Fitting a helical minibinder to Porphyromonas cytidylate kinase

A surface that mixes aromatic rings with acidic side chains poses a double problem: a binder must cover the greasy patches without stranding charges away from water. This site on Porphyromonas cytidylate kinase spreads both across helices and loops. All structures and outcomes here are computed rather than measured, so every binding effect is a prediction.

Target sequence: MTTTSSPNYFITIGRSYGSGGLALAEAISKALGIPMYDKNLLDLTAKETNIQADILRKVDERNTRAFPYIYDSGYPMTNAFYTYTSGFLSDESLFARQCATIEHLATQGPAVFVGRCSDYVLREQPRLISIFVTDDMERRAARVMERLSISKEEAIEKIERVDKERKEYYLYYTTREWGVADNYDLCVRLSKFGTDCVVRMVRDLVSRLTQVP

Starting binder, 73 residues: DLLIKILVRIIFQHANNDEEFKKWASLIDYVYQEADGDPEKFDELLDKIDSEGLKGQPKLKKKLKKIYKIANR

Predicted structure:
Amino acid sequence: MTTTSSPNYFITIGRSYGSGGLALAEAISKALGIPMYDKNLLDLTAKETNIQADILRKVDERNTRAFPYIYDSGYPMTNAFYTYTSGFLSDESLFARQCATIEHLATQGPAVFVGRCSDYVLREQPRLISIFVTDDMERRAARVMERLSISKEEAIEKIERVDKERKEYYLYYTTREWGVADNYDLCVRLSKFGTDCVVRMVRDLVSRLTQVP
Amino acid sequence: DLLIKILVRIIFQHANNDEEFKKWASLIDYVYQEADGDPEKFDELLDKIDSEGLKGQPKLKKKLKKIYKIANR
Repeated sequence: MTTTSSPNYFITIGRSYGSGGLALAEAISKALGIPMYDKNLLDLTAKETNIQADILRKVDERNTRAFPYIYDSGYPMTNAFYTYTSGFLSDESLFARQCATIEHLATQGPAVFVGRCSDYVLREQPRLISIFVTDDMERRAARVMERLSISKEEAIEKIERVDKERKEYYLYYTTREWGVADNYDLCVRLSKFGTDCVVRMVRDLVSRLTQVP
Repeated sequence: DLLIKILVRIIFQHANNDEEFKKWASLIDYVYQEADGDPEKFDELLDKIDSEGLKGQPKLKKKLKKIYKIANR
């Protein structure tokens, strides 16, 4: 009699700021008994394992040489394009280490990943559930006001800044539009359905994906 | 400019070496400047330069067209 291993599955959480996405990720992790990796843990793990002085010096040496390329390359460019051809490698190295971290953790068992383009990194996985958590600006502002003890204007400004940063990060690394329904398996409003309802729905989806008929 | 940054990243991902990267970046810089924010003109010019430098790179062209359209809709 041959035994079959349980299939790995992954839940990825994208979210607008103040929508409750991290709380949902925590609740799913608890309900399913699987680890959760958020942005901060992924960043810390990538930083601790992957910064090498030689790599950073080589990137800096090429950045120092970037301005001669306008005059020496034989391929004319505007200053805007030329600047980016010379300076992006350190960001690429960090992103590559973060992707490798996500992929490595995915080999160790089922997990929940929050942010860092994890839905894109794991997009070829057969048992991925990609979720985007959103809500009205008014409700998101109210949560941020309460959590940070700040004015409505300050809360909206913070929401707009963080959402813009998330949108730009996601677009830059994935060439996909952050928070657009076509890019996710599920888009949800926690304020309307409650966290417990959504967790039960996710459990049912996981059961569907991991059952052999 | 986020659009330029993304375009350069796409070119880097598809180039096999530094010379190809610089060549394609220069060509796309030209197309970027001439299109002046018009996605249809960008697509037209990009297809026109294919025979001159992109060497039938349909995946590269598709990504460049997609991101330019998103940024200028």

The binder meets the target mainly through helices 1, 2 and 4. Each variant makes two swaps in the baseline, the best binder so far, so its outcome belongs to the pair.

The binder is modified through I4→L/I70→P, and its predicted affinity falls. In helix 1, L4 keeps target Y84 but loses A80 and F81. In helix 4, P70 gives up target L171 and E177, and the pose shifts. Proline may also disturb the helix.

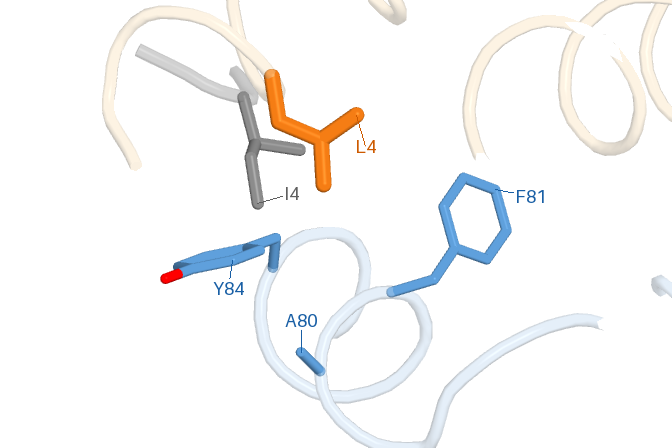
I4→L beside target A80, F81 and Y84, with the old side chain gray, the new orange and target residues blue. Throughout, dashed lines are the polar contacts of just the one model drawn; the discussion ignores those that don't recur across predictions.

Versus the baseline, L7→K/E19→M is predicted to bind far more weakly. Originally, L7 touches target F81, and E19 in helix 2 hydrogen bonds to target Y75. No reliable docking emerges, perhaps because a charge now faces a nonpolar ring.

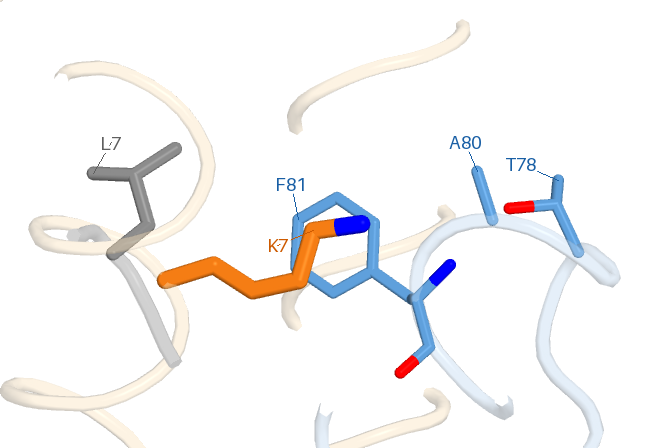
L7→K, overlaid on the earlier pose, with target T78, A80 and F81.

The thing to know about I6→V/E19→Q is that it weakens the modeled interaction. The smaller V6 in helix 1 retains target Y172 but not L171. Q19 loses the hydrogen bond to target Y75 and only grazes D72, while other helix 2 contacts rearrange.

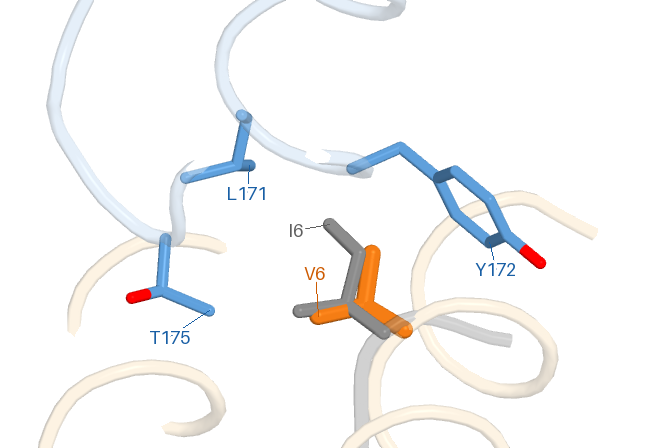
I6→V with target L171, Y172 and T175.

The D1→V/I70→H change seems to hurt predicted binding badly. In the baseline, the terminal D1 backbone hydrogen bonds to target Y84, and binder I70 rests against target L171 and E177. The more polar histidine may suit that leucine poorly, but the variant's placement is uncertain.

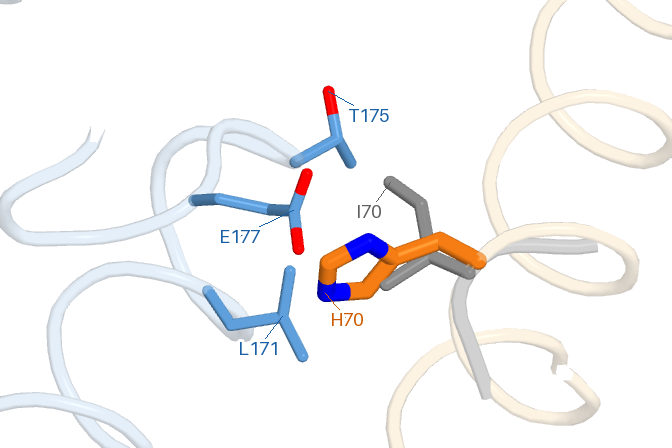
I70→H, overlaid on the earlier pose, with target L171, T175 and E177.

Introducing I4→Q/R9→Y is expected to lower binding sharply, and leaves no trustworthy pose. R9 in helix 1 normally forms a salt bridge with target E92 and hydrogen bonds to the backbone of Y172 and Y173. Tyrosine lacks that charge, while Q4 puts an amide where isoleucine meets target rings.

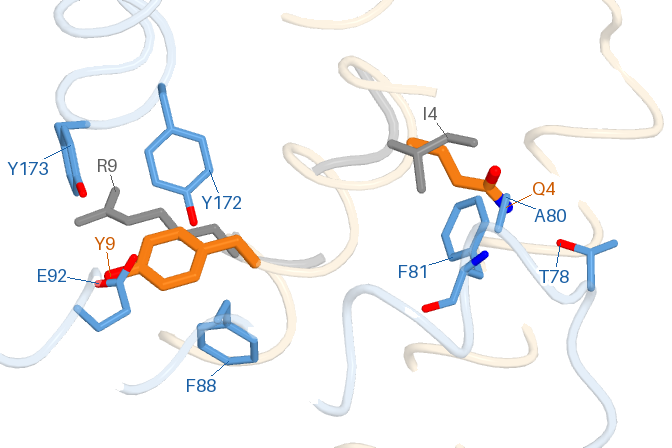
R9→Y and I4→Q, overlaid on the earlier pose, with target F81, E92, Y172 and Y173.

In brief, R9→N/E19→L greatly harms predicted binding. Neutral asparagine is probably too short to bridge target E92 and the nearby backbone, and leucine's side chain cannot hydrogen bond to target Y75. The new contacts remain unresolved.

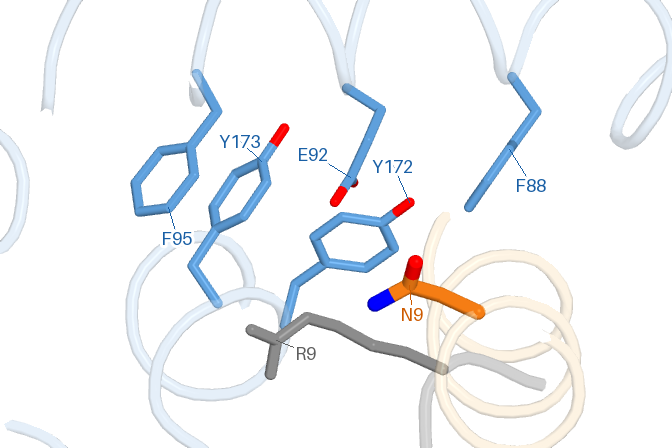
R9→N with target F88, E92, Y172 and Y173.

With D29→Q/K66→Y, computed affinity falls. In helix 2, Q29 keeps target F81 but loses aspartate's packing on M77 and hydrogen bonding to T78. In helix 4, Y66 trades a hydrogen bond to the target T175 backbone for one to E177, apparently too little compensation.

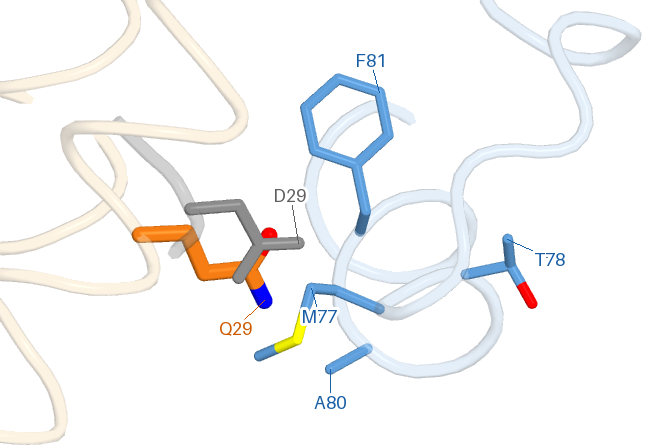
D29→Q with target M77, T78 and F81.

Against the baseline, I28→L/I70→F is predicted to be the weaker binder. I28 in helix 2 ordinarily meets target F81, and binder I70 meets target L171 and E177. Both swaps stay hydrophobic, suggesting that shape matters, though there is no dependable pose to confirm it.

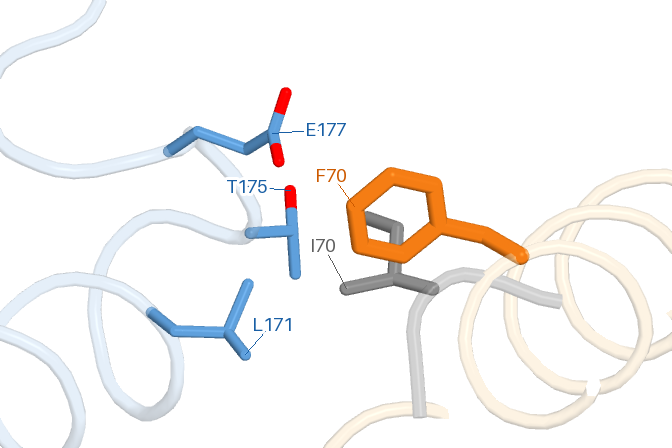
I70→F with target L171, T175 and E177.

The main point about L2→I/K5→E is that it severely weakens the modeled interaction. In the baseline's helix 1, L2 lies against target E168 and Y172, and K5 pairs with target D91. Reversing the charge could cause repulsion, although the docking is too uncertain to tell.

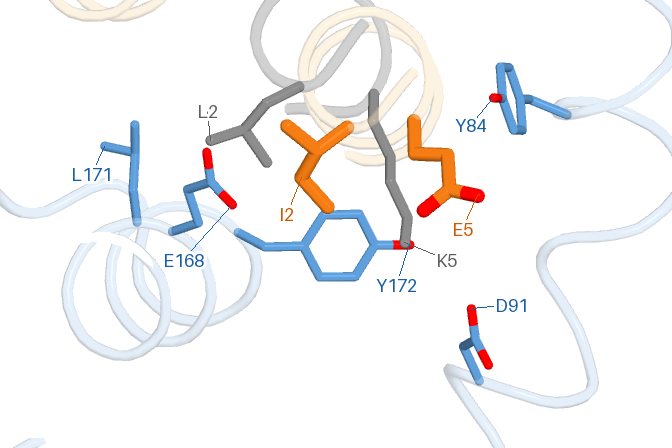
K5→E and L2→I with target Y84, D91, E168 and Y172.

The F21→Y/R73→W change appears very costly to predicted binding, with no clear placement. F21 in helix 2, which contacts target T85, gains a hydroxyl that may be hard to bury. Replacing the terminal R73 removes a like charge near target K167, but also the salt bridge to E177.

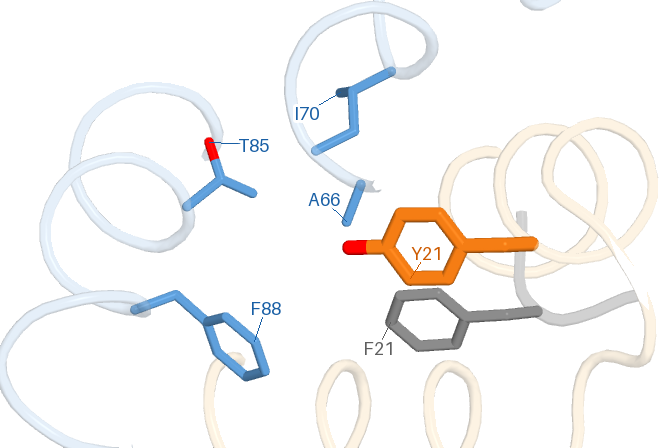
F21→Y with target A66, I70, T85 and F88.

Introducing K5→H/K23→M is expected to lower binding. H5 still lies against target Y84 and Y172 but loses the D91 salt bridge, and M23 in helix 2 lets go of target Y75. Packing by binder I4 and V8 also thins, so the cause may be distributed. The starting design remains the baseline.

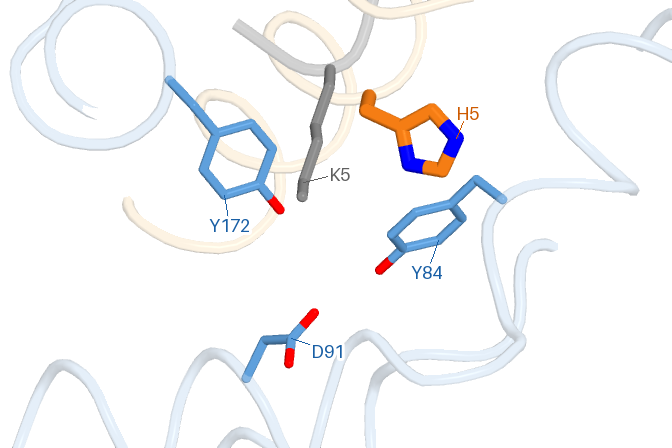
K5→H with target Y84, D91 and Y172.

In short, F12→Y/S26→K helps predicted binding. In helix 1, Y12 keeps target F88 and L89 and adds F67, plausibly extending an aromatic cluster. In helix 2, K26 stays on target Y75 but loses serine's hydrogen bond to the P76 backbone. Binder R9 gains target F88, while the binder's K5 salt bridge and E19 hydrogen bond disappear. Both swaps enter the baseline.

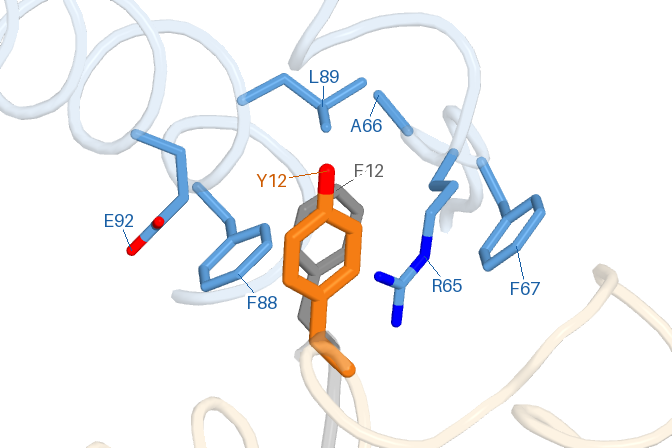
F12→Y with target F67, F88 and L89.

When V8→I/R9→Y modifies this new baseline, predicted affinity falls steeply and no pose is secure. Isoleucine adds bulk in helix 1 where V8 meets target F81 and Y84. Tyrosine again removes the charged partner of target E92, a likely liability shared by each R9 replacement.

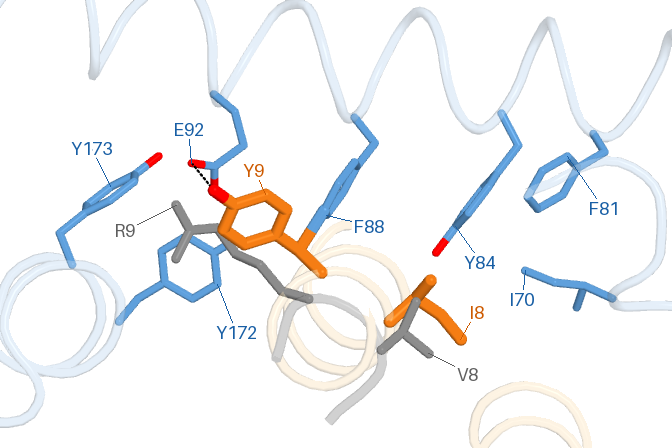
R9→Y and V8→I with target F81, Y84, E92 and Y173.

Versus the baseline, K22→R/I70→Y is modeled as a much weaker binder. In helix 2, K22 only brushes target Y69, whereas R22 settles against target I70. Binder Y70 keeps target E177 and adds L171, but binder K66 loses its hydrogen bond to target T175. These contacts do not readily explain so large a drop.

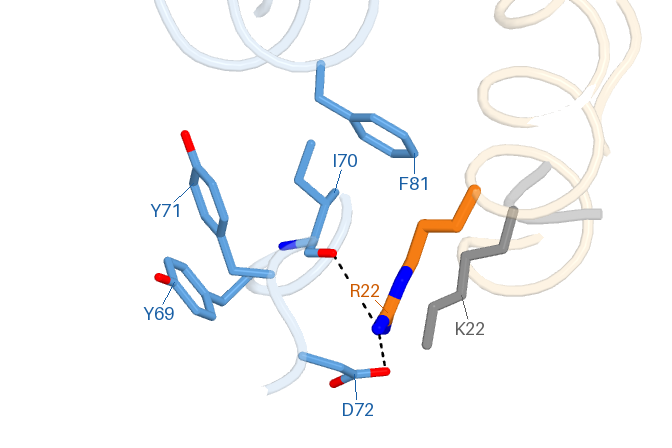
K22→R with target Y69, I70, Y71 and D72.

What matters about L2→R/I67→F is that it greatly weakens the predicted interaction. Arginine replaces leucine's compact contact with target E168 and Y172, and a ring replaces the helix 4 isoleucine beside target L171 and T175. Poor fit is plausible, but the bound geometry is undetermined.

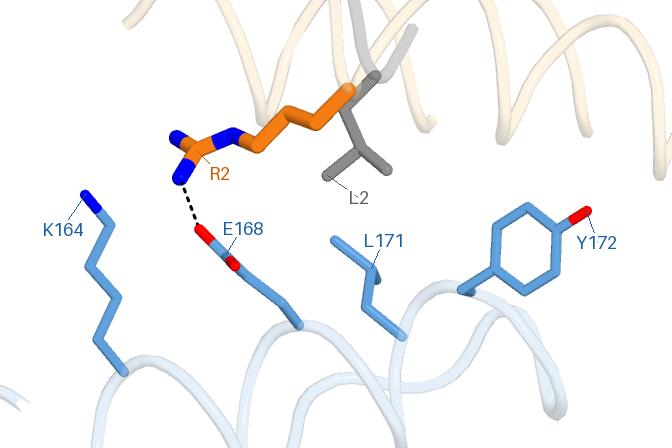
L2→R with target K164, E168, L171 and Y172.

The D18→P/A25→L change seems to help computed binding. D18 touches target F67, whereas P18 meets P68. A25 scarcely reaches target M77 and F81, whereas L25 sits against F81. Proline may suit the beginning of helix 2, and leucine may fill spare room. Both swaps are carried forward.

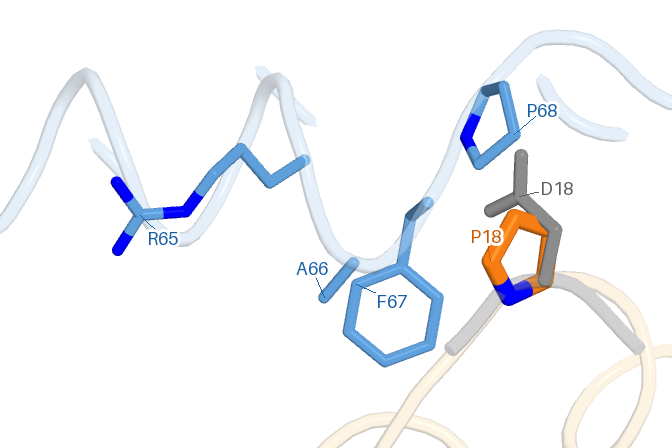
D18→P with target R65, A66, F67 and P68.

Introducing Q13→N/N16→K is expected to reduce binding. Neither original residue has a lasting target contact. N13 in helix 1 gains a backbone hydrogen bond with target R65, which K16 in the binder's loop skims. Binder P18 loses target P68, but other packing appears, leaving the decline unexplained. The baseline stands.

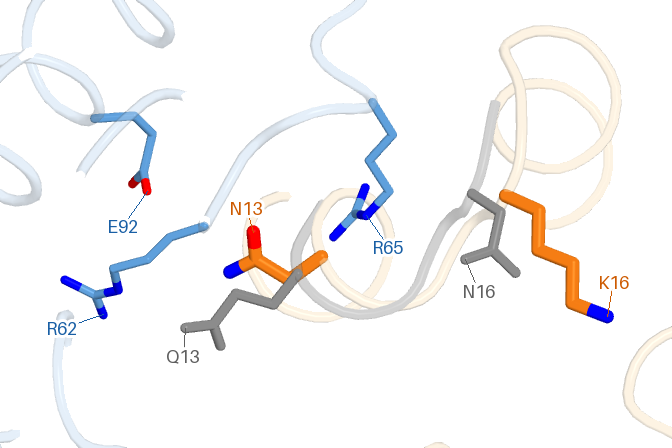
Q13→N and N16→K with target R62, R65 and E92.

The best design overall carries F12→Y/D18→P/A25→L/S26→K. It is predicted to bind far better than the start, and its interface is modeled with confidence.

Final binder: DLLIKILVRIIYQHANNPEEFKKWLKLIDYVYQEADGDPEKFDELLDKIDSEGLKGQPKLKKKLKKIYKIANR

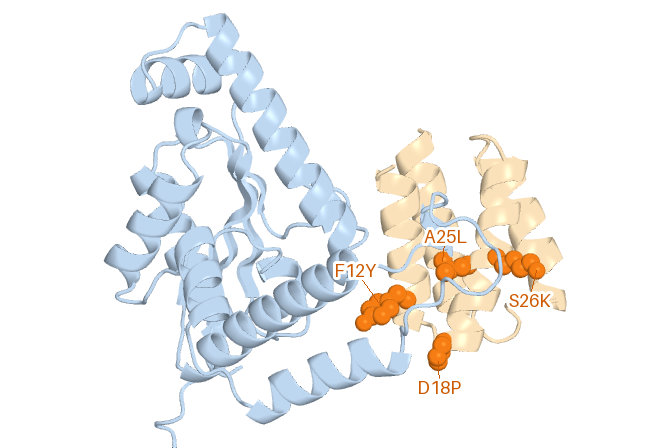
The final complex, with the target pale blue, the binder pale orange and the changed side chains as orange spheres.

The predictions favor closely fitted hydrophobic side chains around a long, positive anchor. That anchor is binder R9, which pairs with target E92 and hydrogen bonds to the Y173 backbone. Binder L2, I6 and I67 cover the target patch around L171 and Y172, while binder I4, V8 and L25 gather on target F81. An aromatic Y12 reaches target F67, F88 and L89, and binder P18, F21 and K26 meet the target loop from F67 to Y75. At the binder's far end, the models favor K66 for the target T175 backbone, isoleucine at 70 for target L171, and a positive R73 for target E177.

Because the swaps come in pairs, the cautions are inferences. The predictions disfavor replacing binder R9, putting proline or aromatic rings at 70, adding bulk at 67, making 5 acidic, or placing polar side chains at 2, 4 and 7. They also favor keeping E19, even though its original hydrogen bond appears dispensable. Even conservative swaps deserve care, since this surface seems to select for shape as well as hydrophobicity.